# A nanobody against a Francisella prephenate dehydrogenase family protein

The target is a Francisella protein of the prephenate dehydrogenase/arogenate dehydrogenase family, and the sequence used here may be only one domain of it.

Target sequence: MQKRICIIGGNGEMGQMTQNIFSKFLPEYILTIFDENDWQTPEQKLANQDIVILSVPIYLTTEIIKRTIPYLSKGTILADYTSIKKRTSRLYVS

The binder is a nanobody (VHH) of 121 residues.

Starting sequence: QVQLVESGGGLVQAGGSLRLSCAASGFTYGILLAHWYRQAPGKEREWVAAILWFIGLTHYADSVKGRFTISRDNAKNTVYLQMNSLKPEDTAVYYCNVVTPTDSYREEQYWGQGTQVTVSS

Predicted structure:
Amino acid sequence: MQKRICIIGGNGEMGQMTQNIFSKFLPEYILTIFDENDWQTPEQKLANQDIVILSVPIYLTTEIIKRTIPYLSKGTILADYTSIKKRTSRLYVS
Amino acid sequence: QVQLVESGGGLVQAGGSLRLSCAASGFTYGILLAHWYRQAPGKEREWVAAILWFIGLTHYADSVKGRFTISRDNAKNTVYLQMNSLKPEDTAVYYCNVVTPTDSYREEQYWGQGTQVTVSS
């Protein structure tokens, strides 16, 4: 079963780095990019994801987590890039 | 400077087990992804296993599925390869590879020196 991954902020600098990692090393994942315009209809891209990765500036992380959680399917793993930069990981299961 | 130090290789009889370790140090931003590769004499380097660091998601080459297990210890920045049911075909130099971010939001790869695994029949 293929895993579905969504990157919020995927077109920013860290988002593009994340895309490169998945395309180069983990190409079997079905990757969805969530950008600013997708907040008009967030459920279209956020529903039915296995993993959602936040690739947004550190000062926005808490706000984006709060905006994202209502649209996640049960069991979706939410992770943020702040944990990678600070050598800590934060995983959220809805 | 980033340094990767593999250990745990050696000589083992077919059917035996070995546990490889790769201790990573000297990077600023942590590990995004870690791999094990191997290279047998006269062959191209081949990918063996990968772990996506912050969520622990693992992947394996078909030739090692069910026999090898990749894992990591976040506190020690160490990646492991548990190798069970070893076969002579597993004989190779095993290399760890880590992917880490840079200051410019690019990824960089680093390679260890390799550790020899020899499986006798």
């Amino acid at each position: 079963m293929q895993k579905r991954i969504c990157i919020i902020g995927g077109n920013g600098e860290m988002g593009q780095m994340t895309q490169n990692i998945f395309s180069k090393f983990l190409p079997e994942y079905i990757l969805t990019i969530f950008d600013e315009n997708d907040w008009q209809t967030p459920e279209q891209k956020l529903a039915n994801q296995d993993i959602v990765i936040l690739s947004v500036p550190i000062y926005l992380t808490t706000e984006i987590i709060k905006r994202t959680i209502p649209y996640l399917s049960k069991g979706t793993i939410l992770a943020d890039y702040t944990s990678i930069k600070k050598r800590t990981s934060r995983l959220y299961v809805s | 400077q980033v340094q990767l130090v593999e250990s745990g290789g050696g000589l083992v009889q077919a059917g035996g087990s070995l546990r490889l370790s790769c201790a990573a140090s000297g990077f600023t931003y942590g590990i995004l992804l870690a791999h094990w590769y191997r290279q047998a004499p006269g062959k191209e380097r081949e990918w063996v296993a990968a772990i996506l660091w912050f969520i622990g998601l693992t992947h394996y080459a078909d030739s090692v599925k069910g026999r090898f297990t990749i894992s990591r210890d976040n506190a020690k920045n160490t990646v492991y390869l548990q190798m069970n049911s070893l076969k002579p075909e597993d004989t190779a130099v095993y290399y760890c590879n880590v992917v880490t971010p840079t200051d410019s939001y690019r990824e960089e790869q680093y390679w260890g020196q390799g550790t020899q695994v020899t499986v006798s029949s």

The target's site includes a helical stretch bearing the nonpolar Met14, Met17, Ile21, Phe22 and Phe25 and the polar Glu13, Asn20 and Lys24. It continues over Leu26 and Tyr29 in a loop, Ile51 and Ile53 in a strand, and several residues between Ile77 and Leu91.

Both chains are numbered sequentially, without an antibody numbering scheme. All structures and binding changes described here are computed predictions, not experimental observations. Each candidate is made from, and compared with, the best design so far, called the parent.

## 1. L32I/F54I

Predicted binding to the target after L32I/F54I is about the same. In CDR1, Ile32 keeps the leucine's contacts with target Met17 and Ile21 and adds Tyr81. In CDR2, Phe54 lies against target Ile84 and makes a backbone hydrogen bond to Ser89, whereas Ile54 only grazes target Ala79 and Asp80. A gain and a loss may cancel. The starting design remains the parent.

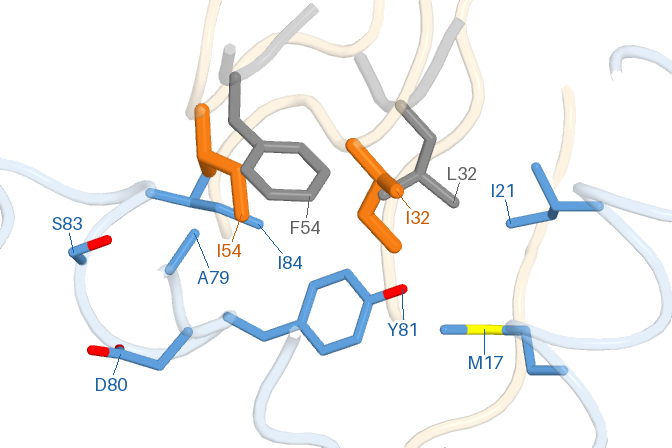
L32I/F54I near target Met17, Ile21, Tyr81 and Ile84, with old side chains gray, new ones orange and target residues blue. Each close-up shows one of several predicted models, with close polar atoms joined by dashes; a bond that most other predictions lack is treated as absent in the text.

## 2. R106Q/E107R

From what the model says, R106Q/E107R likely diminishes binding. In the parent's CDR3, Arg106 brushes target Met17 and Glu107 rests on target Ile21. The candidate cannot be placed reliably, so its contacts are unknown. Reversing a charge near the helix bearing target Lys24 may be unfavorable, but the two substitutions cannot be judged separately. Neither is kept.

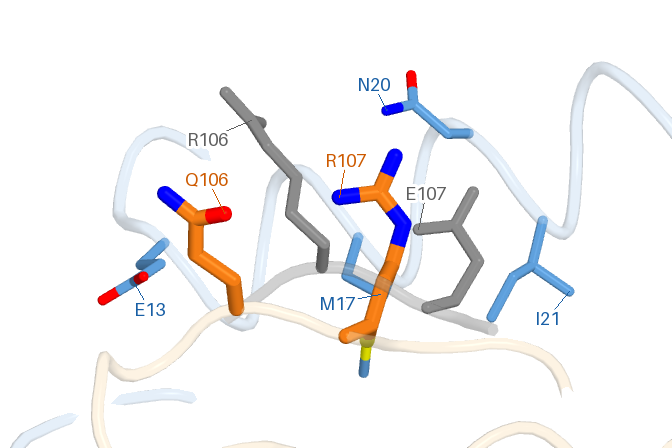
R106Q/E107R with target Glu13, Met17, Asn20 and Ile21.

## 3. Y29F/P101A

Y29F/P101A is predicted to stabilize the complex. The binder's Tyr29 only skims target Ile84, Lys85 and Arg87, while Phe29 settles against target Met14, Met17, Ile84 and Lys85. Losing the hydroxyl plausibly makes the ring easier to bury. Binder Ala101 retains the proline's contact with target Met17 and may also contribute by relaxing CDR3, where Glu107 now reaches target Asn20. This candidate becomes the parent.

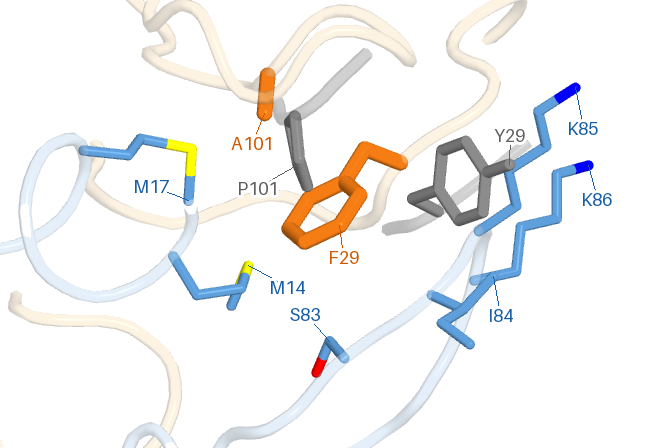
Y29F/P101A with target Met14, Met17, Ile84 and Lys85.

## 4. F54I/R106K

If F54I/R106K is made in this parent, predicted binding goes up. Binder Phe54 contacts target Tyr81 and Ser89; Ile54 fits against target Ala79, Asp80 and Tyr81, with a backbone hydrogen bond to Ser89. Binder Lys106 gives up the arginine's faint contact with target Met17, which binder Ala101 also leaves, and binder Leu52 gains target Leu26.

Ile54 engages more fully than in candidate 1, suggesting that its fit depends on the rest of the binder. Both substitutions are carried forward.

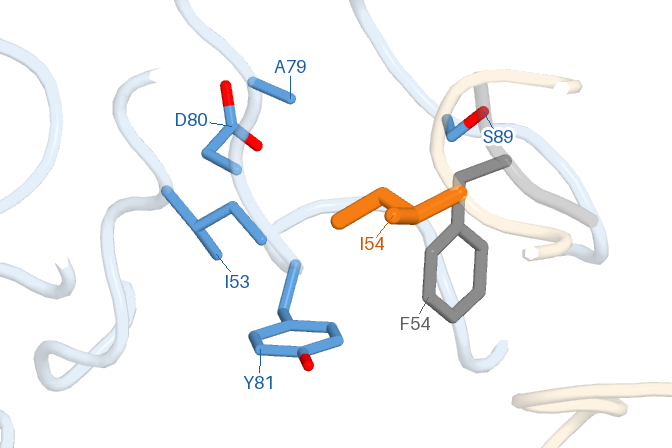
F54I with target Ile53, Ala79, Asp80, Tyr81 and Ser89.

## 5. L33M

After L33M, the computed affinity for the target is higher. Binder Leu33 touches only target Phe25, whereas Met33 spans target Ile21, Phe25 and Leu26. The longer, unbranched side chain probably follows this nonpolar surface better. Binder His59 gains target Leu26, binder Glu107 trades a salt bridge with target Lys24 for contact with Ile21, and binder Phe29 loses target Ile84. Here the net gain belongs to a single substitution, which joins the parent.

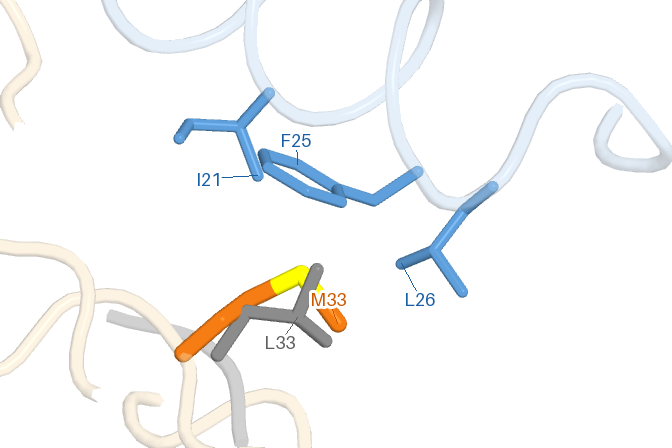
L33M with target Ile21, Phe25 and Leu26.

## 6. D103E

Binding after D103E is tentatively predicted to be unchanged. Neither Asp103 nor Glu103 in the binder holds a lasting contact with the target, and the charge is conserved, so the extra methylene presumably has little to act on. The parent keeps Asp103.

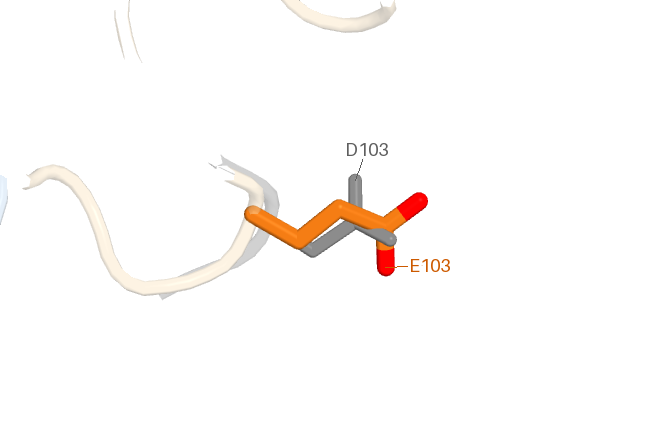
D103E, with no target residue near enough to be drawn.

## 7. L32I/Y105D

According to the model, L32I/Y105D likely diminishes binding greatly. Binder Tyr105 covers target Glu13, Met14 and Met17. Asp105 forms a salt bridge with target Lys85, but loses Met17 and brings a negative charge close to Glu13. Binder Ile32 keeps target Met17 while exchanging Ile21 for Tyr81 and Ile84.

The nanobody shifts, gaining CDR1 contacts and losing CDR2 contacts, including the hydrogen bond from His59 to target Tyr29. Charge repulsion and the missing ring plausibly outweigh the new salt bridge, though L32I may share responsibility. The parent stands.

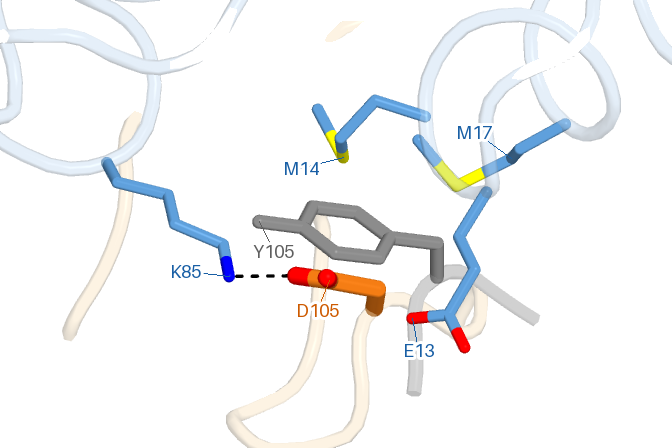
Y105D with target Glu13, Met14, Met17 and Lys85.

## 8. F29T/I54V

The modelled outcome of F29T/I54V is a much less stable complex. In the parent, Phe29 lies against target Met17 and Tyr81, and Ile54 against target Ile53, Ala79, Asp80 and Tyr81. No dependable binding arrangement emerges for the candidate. Both replacements are smaller, so nonpolar packing may be lost in two loops at once. Neither is retained.

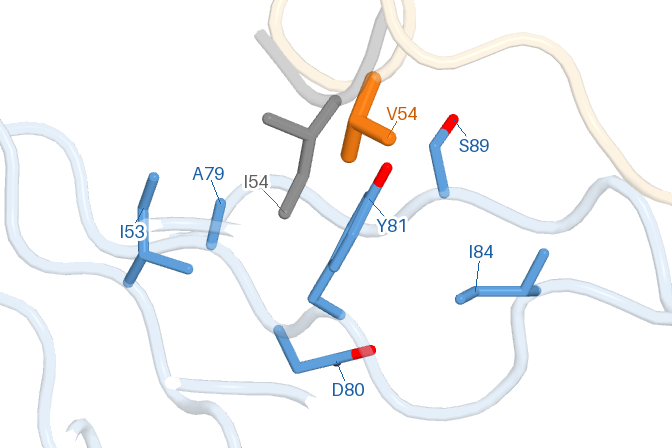
I54V with target Ile53, Ala79, Asp80 and Tyr81.

## 9. G56A/Q109E

With G56A/Q109E in the binder, expected binding goes up. Binder Glu109 preserves the glutamine's contact with target Phe25 and adds a salt bridge to Lys24. Binder Phe29 also gains target Lys85. Binder position 56 makes no persistent contact as glycine or alanine, so the charge pair is the likelier explanation, although an effect of alanine on loop shape is possible. Both substitutions pass into the parent.

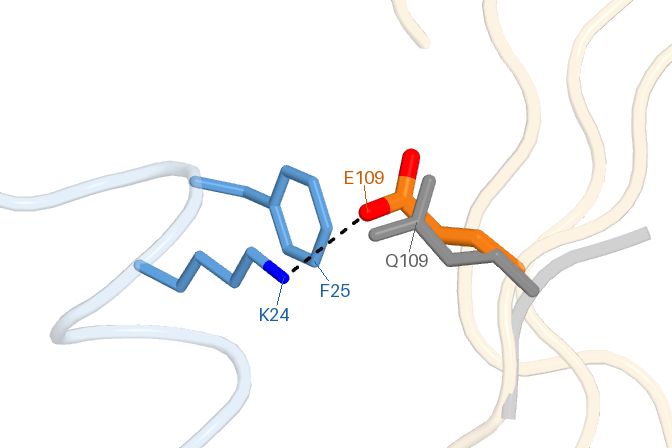
Q109E with target Lys24 and Phe25.

## 10. L32V/L57M

After L32V/L57M, the predicted affinity is far lower. Binder Leu32 bridges target Met17 and Ile21, but the shorter valine reaches only Ile21. Binder Tyr105 also loses target Met17, although binder Ala101 regains it. Binder Met57 keeps the leucine's contact with target Tyr29 and adds Ile51. Poorer coverage of target Met17 is a reasonable explanation, though L32V is not tested alone. The parent is unchanged.

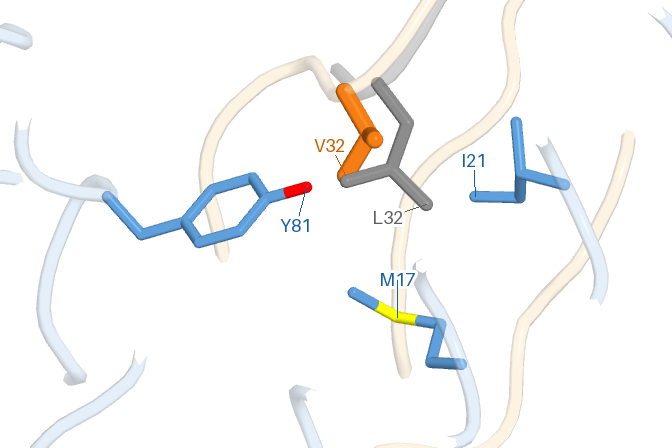
L32V with target Met17, Ile21 and Tyr81.

## 11. F29L/I54V

Computed binding after F29L/I54V is sharply reduced. Binder Phe29 rests on target Tyr81 and Lys85, while Leu29 makes only glancing contact with target Ile84, Lys85 and Arg87. Binder Val54 keeps target Tyr81 and makes a backbone hydrogen bond to Ser89, but lacks the isoleucine's contacts with Ala79 and Asp80. The hydrogen bond from binder Asn74 to the backbone of target Ser83 also disappears.

New CDR3 contacts with target Met17 do not compensate. Both replacements are hydrophobic, which suggests that size and shape matter at one or both positions. The candidate is set aside.

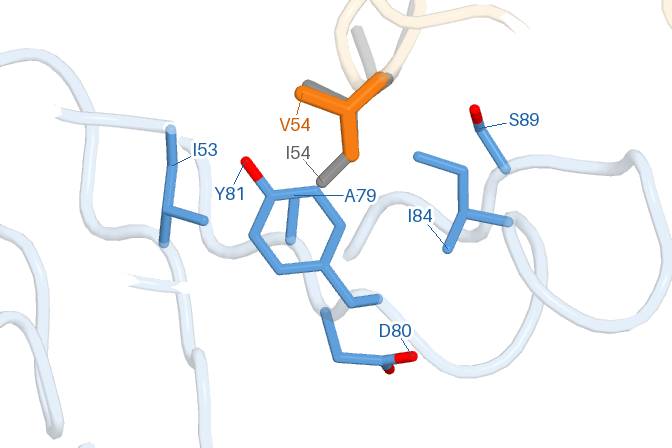
I54V with target Ala79, Asp80, Tyr81 and Ser89.

## 12. L57Y/H59Y

The model indicates that L57Y/H59Y likely weakens binding by a wide margin. In the parent, Leu57 and His59 both contact target Tyr29; the histidine also hydrogen-bonds to it and touches target Leu26. Both new rings leave that tyrosine, binder Tyr57 lying on target Leu26 and binder Tyr59 on target Phe25. Binder Asn74 again loses its bond to target Ser83. Two bulky neighbors may be unable to reproduce the original fit, and neither is kept.

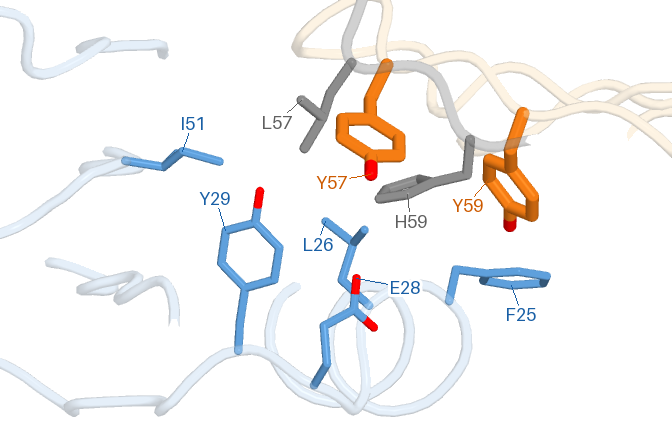
L57Y/H59Y with target Phe25, Leu26, Glu28 and Tyr29.

## 13. F29E/L52Q

F29E/L52Q is predicted to destabilize the complex severely. The parent's Phe29 contacts target Tyr81 and Lys85, and its Leu52 contacts target Phe22 and Leu26. The candidate's position on the target is uncertain, leaving no new contacts to interpret. Burying charged or polar groups means stripping away their water, a cost these largely nonpolar surfaces probably cannot repay. The parent is retained.

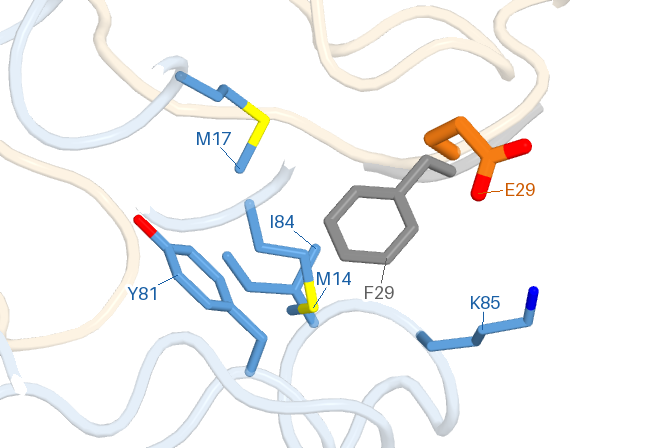
F29E, overlaid on the parent's pose, with target Met14, Met17, Tyr81, Ile84 and Lys85.

## 14. Y105G/E107D

If Y105G/E107D is introduced, modelled binding goes down steeply. In the parent, Tyr105 covers target Glu13, Met14 and Met17, while Glu107 lies along target Asn20 and Ile21 and hydrogen-bonds to Asn20. The candidate has no well-defined placement. Glycine removes the ring and aspartate shortens the carboxylate's reach, so CDR3 may lose its hold on the helix. Neither substitution is carried forward.

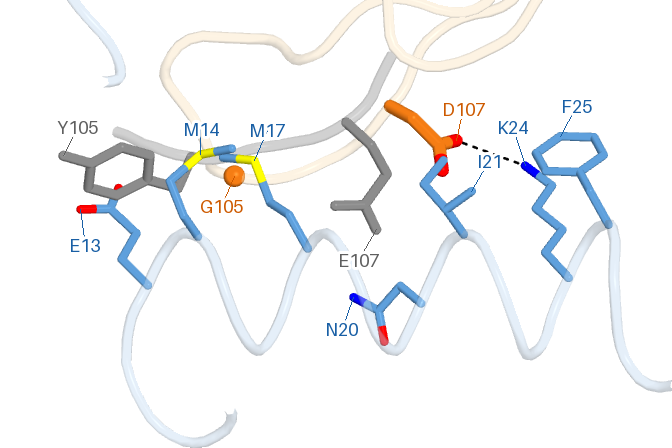
Y105G/E107D with target Glu13, Met14, Met17, Asn20, Ile21 and Lys24.

## 15. I54L/L57R/V99T

After I54L/L57R/V99T, the expected affinity is higher. Binder Leu54 keeps target Ala79 and Tyr81, releases Asp80, and reaches the nonpolar Phe22 and Ile53. Binder Arg57 replaces the leucine's packing against target Tyr29 with a hydrogen bond. Binder Thr99 loses the valine's contact with target Phe25 and only brushes Ile21.

Nearby, binder Ala50 and Leu52 gain target Phe25, and binder Ile55 gains target Phe22. Binder Met33 loses target Ile21 and Leu26, and binder His35 loses target Phe25. Closer seating of CDR2 may explain the gain, but no single substitution can be credited. All three enter the parent.

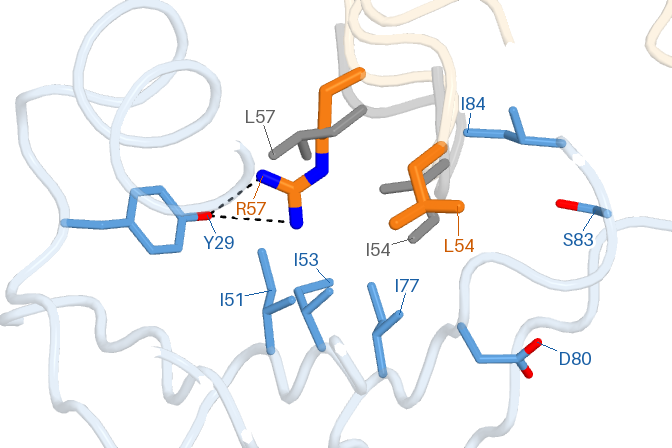
I54L/L57R with target Tyr29, Ile51, Ile53 and Asp80.

## 16. L54F/T58A

Predicted binding after L54F/T58A is greatly reduced. Binder Phe54 keeps target Ile53, Ala79 and Tyr81 but exchanges Phe22 for Ser89. Binder Ala58 loses the threonine's slight contact with target Phe25. The nanobody shifts: despite some new contacts, its Ala50 and Leu52 leave target Phe25, and its Phe29 leaves target Tyr81. The ring may be too bulky for the parent's arrangement, although T58A could also contribute. The parent stands.

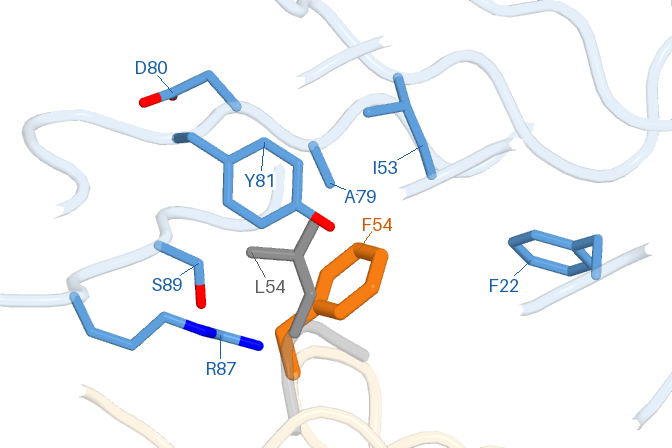
L54F with target Phe22, Ile53, Ala79, Tyr81 and Ser89.

## The final design and what the target favors

Candidate 15 is the best design overall, with a confidently modelled interface and far better predicted binding than the start. Relative to the starting sequence it carries Y29F/L33M/F54L/G56A/L57R/V99T/P101A/R106K/Q109E.

Final sequence: QVQLVESGGGLVQAGGSLRLSCAASGFTFGILMAHWYRQAPGKEREWVAAILWLIARTHYADSVKGRFTISRDNAKNTVYLQMNSLKPEDTAVYYCNVTTATDSYKEEEYWGQGTQVTVSS

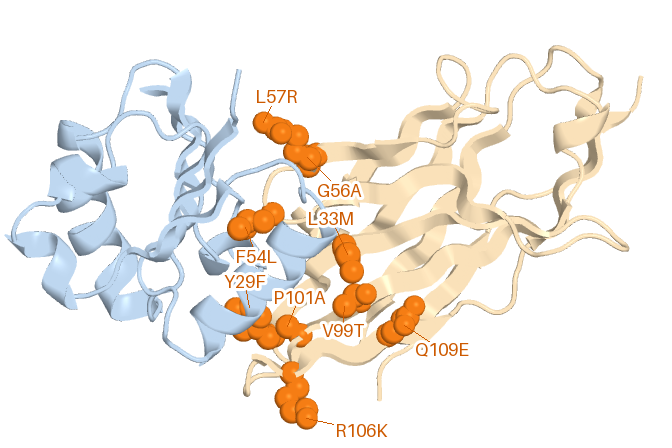
The final complex, with the target pale blue, the binder pale orange and side chains that differ from the start as orange spheres.

The predictions favor a closely fitted nonpolar interface, though most preferences are inferred from combined substitutions. In CDR1 they favor phenylalanine at 29 against target Tyr81, Ile84 and Lys85, and leucine at 32 across target Met17 and Ile21. Methionine at 33 is the only individually demonstrated gain in predicted binding, although its added contacts later recede. In CDR2, leucines at 52 and 54, supported by Ala50 and Ile55, cover the target surface around Phe22, Phe25, Leu26 and Ile53. In CDR3, tyrosine at 105 covers target Glu13, Met14 and Met17.

Around this core, the predictions favor matched polar partners. Binder Arg57 hydrogen-bonds to target Tyr29, and binder His59 to the backbone of target Phe25. Acidic CDR3 residues suit the target's lysines: Glu109 pairs with target Lys24 when introduced, while in the final complex binder Glu107 takes that role and binder Asp103 pairs with target Lys85.

The predictions disfavor candidates with smaller or polar side chains at binder position 29, valine at 32 or 54, glutamine at 52, or no ring at 105, including an acid placed beside target Glu13. Those that shorten or reverse the charge of binder Glu107 also fare poorly. Extra bulk is no general remedy, since paired tyrosines at 57 and 59, and a return to phenylalanine at 54, both accompany large predicted losses.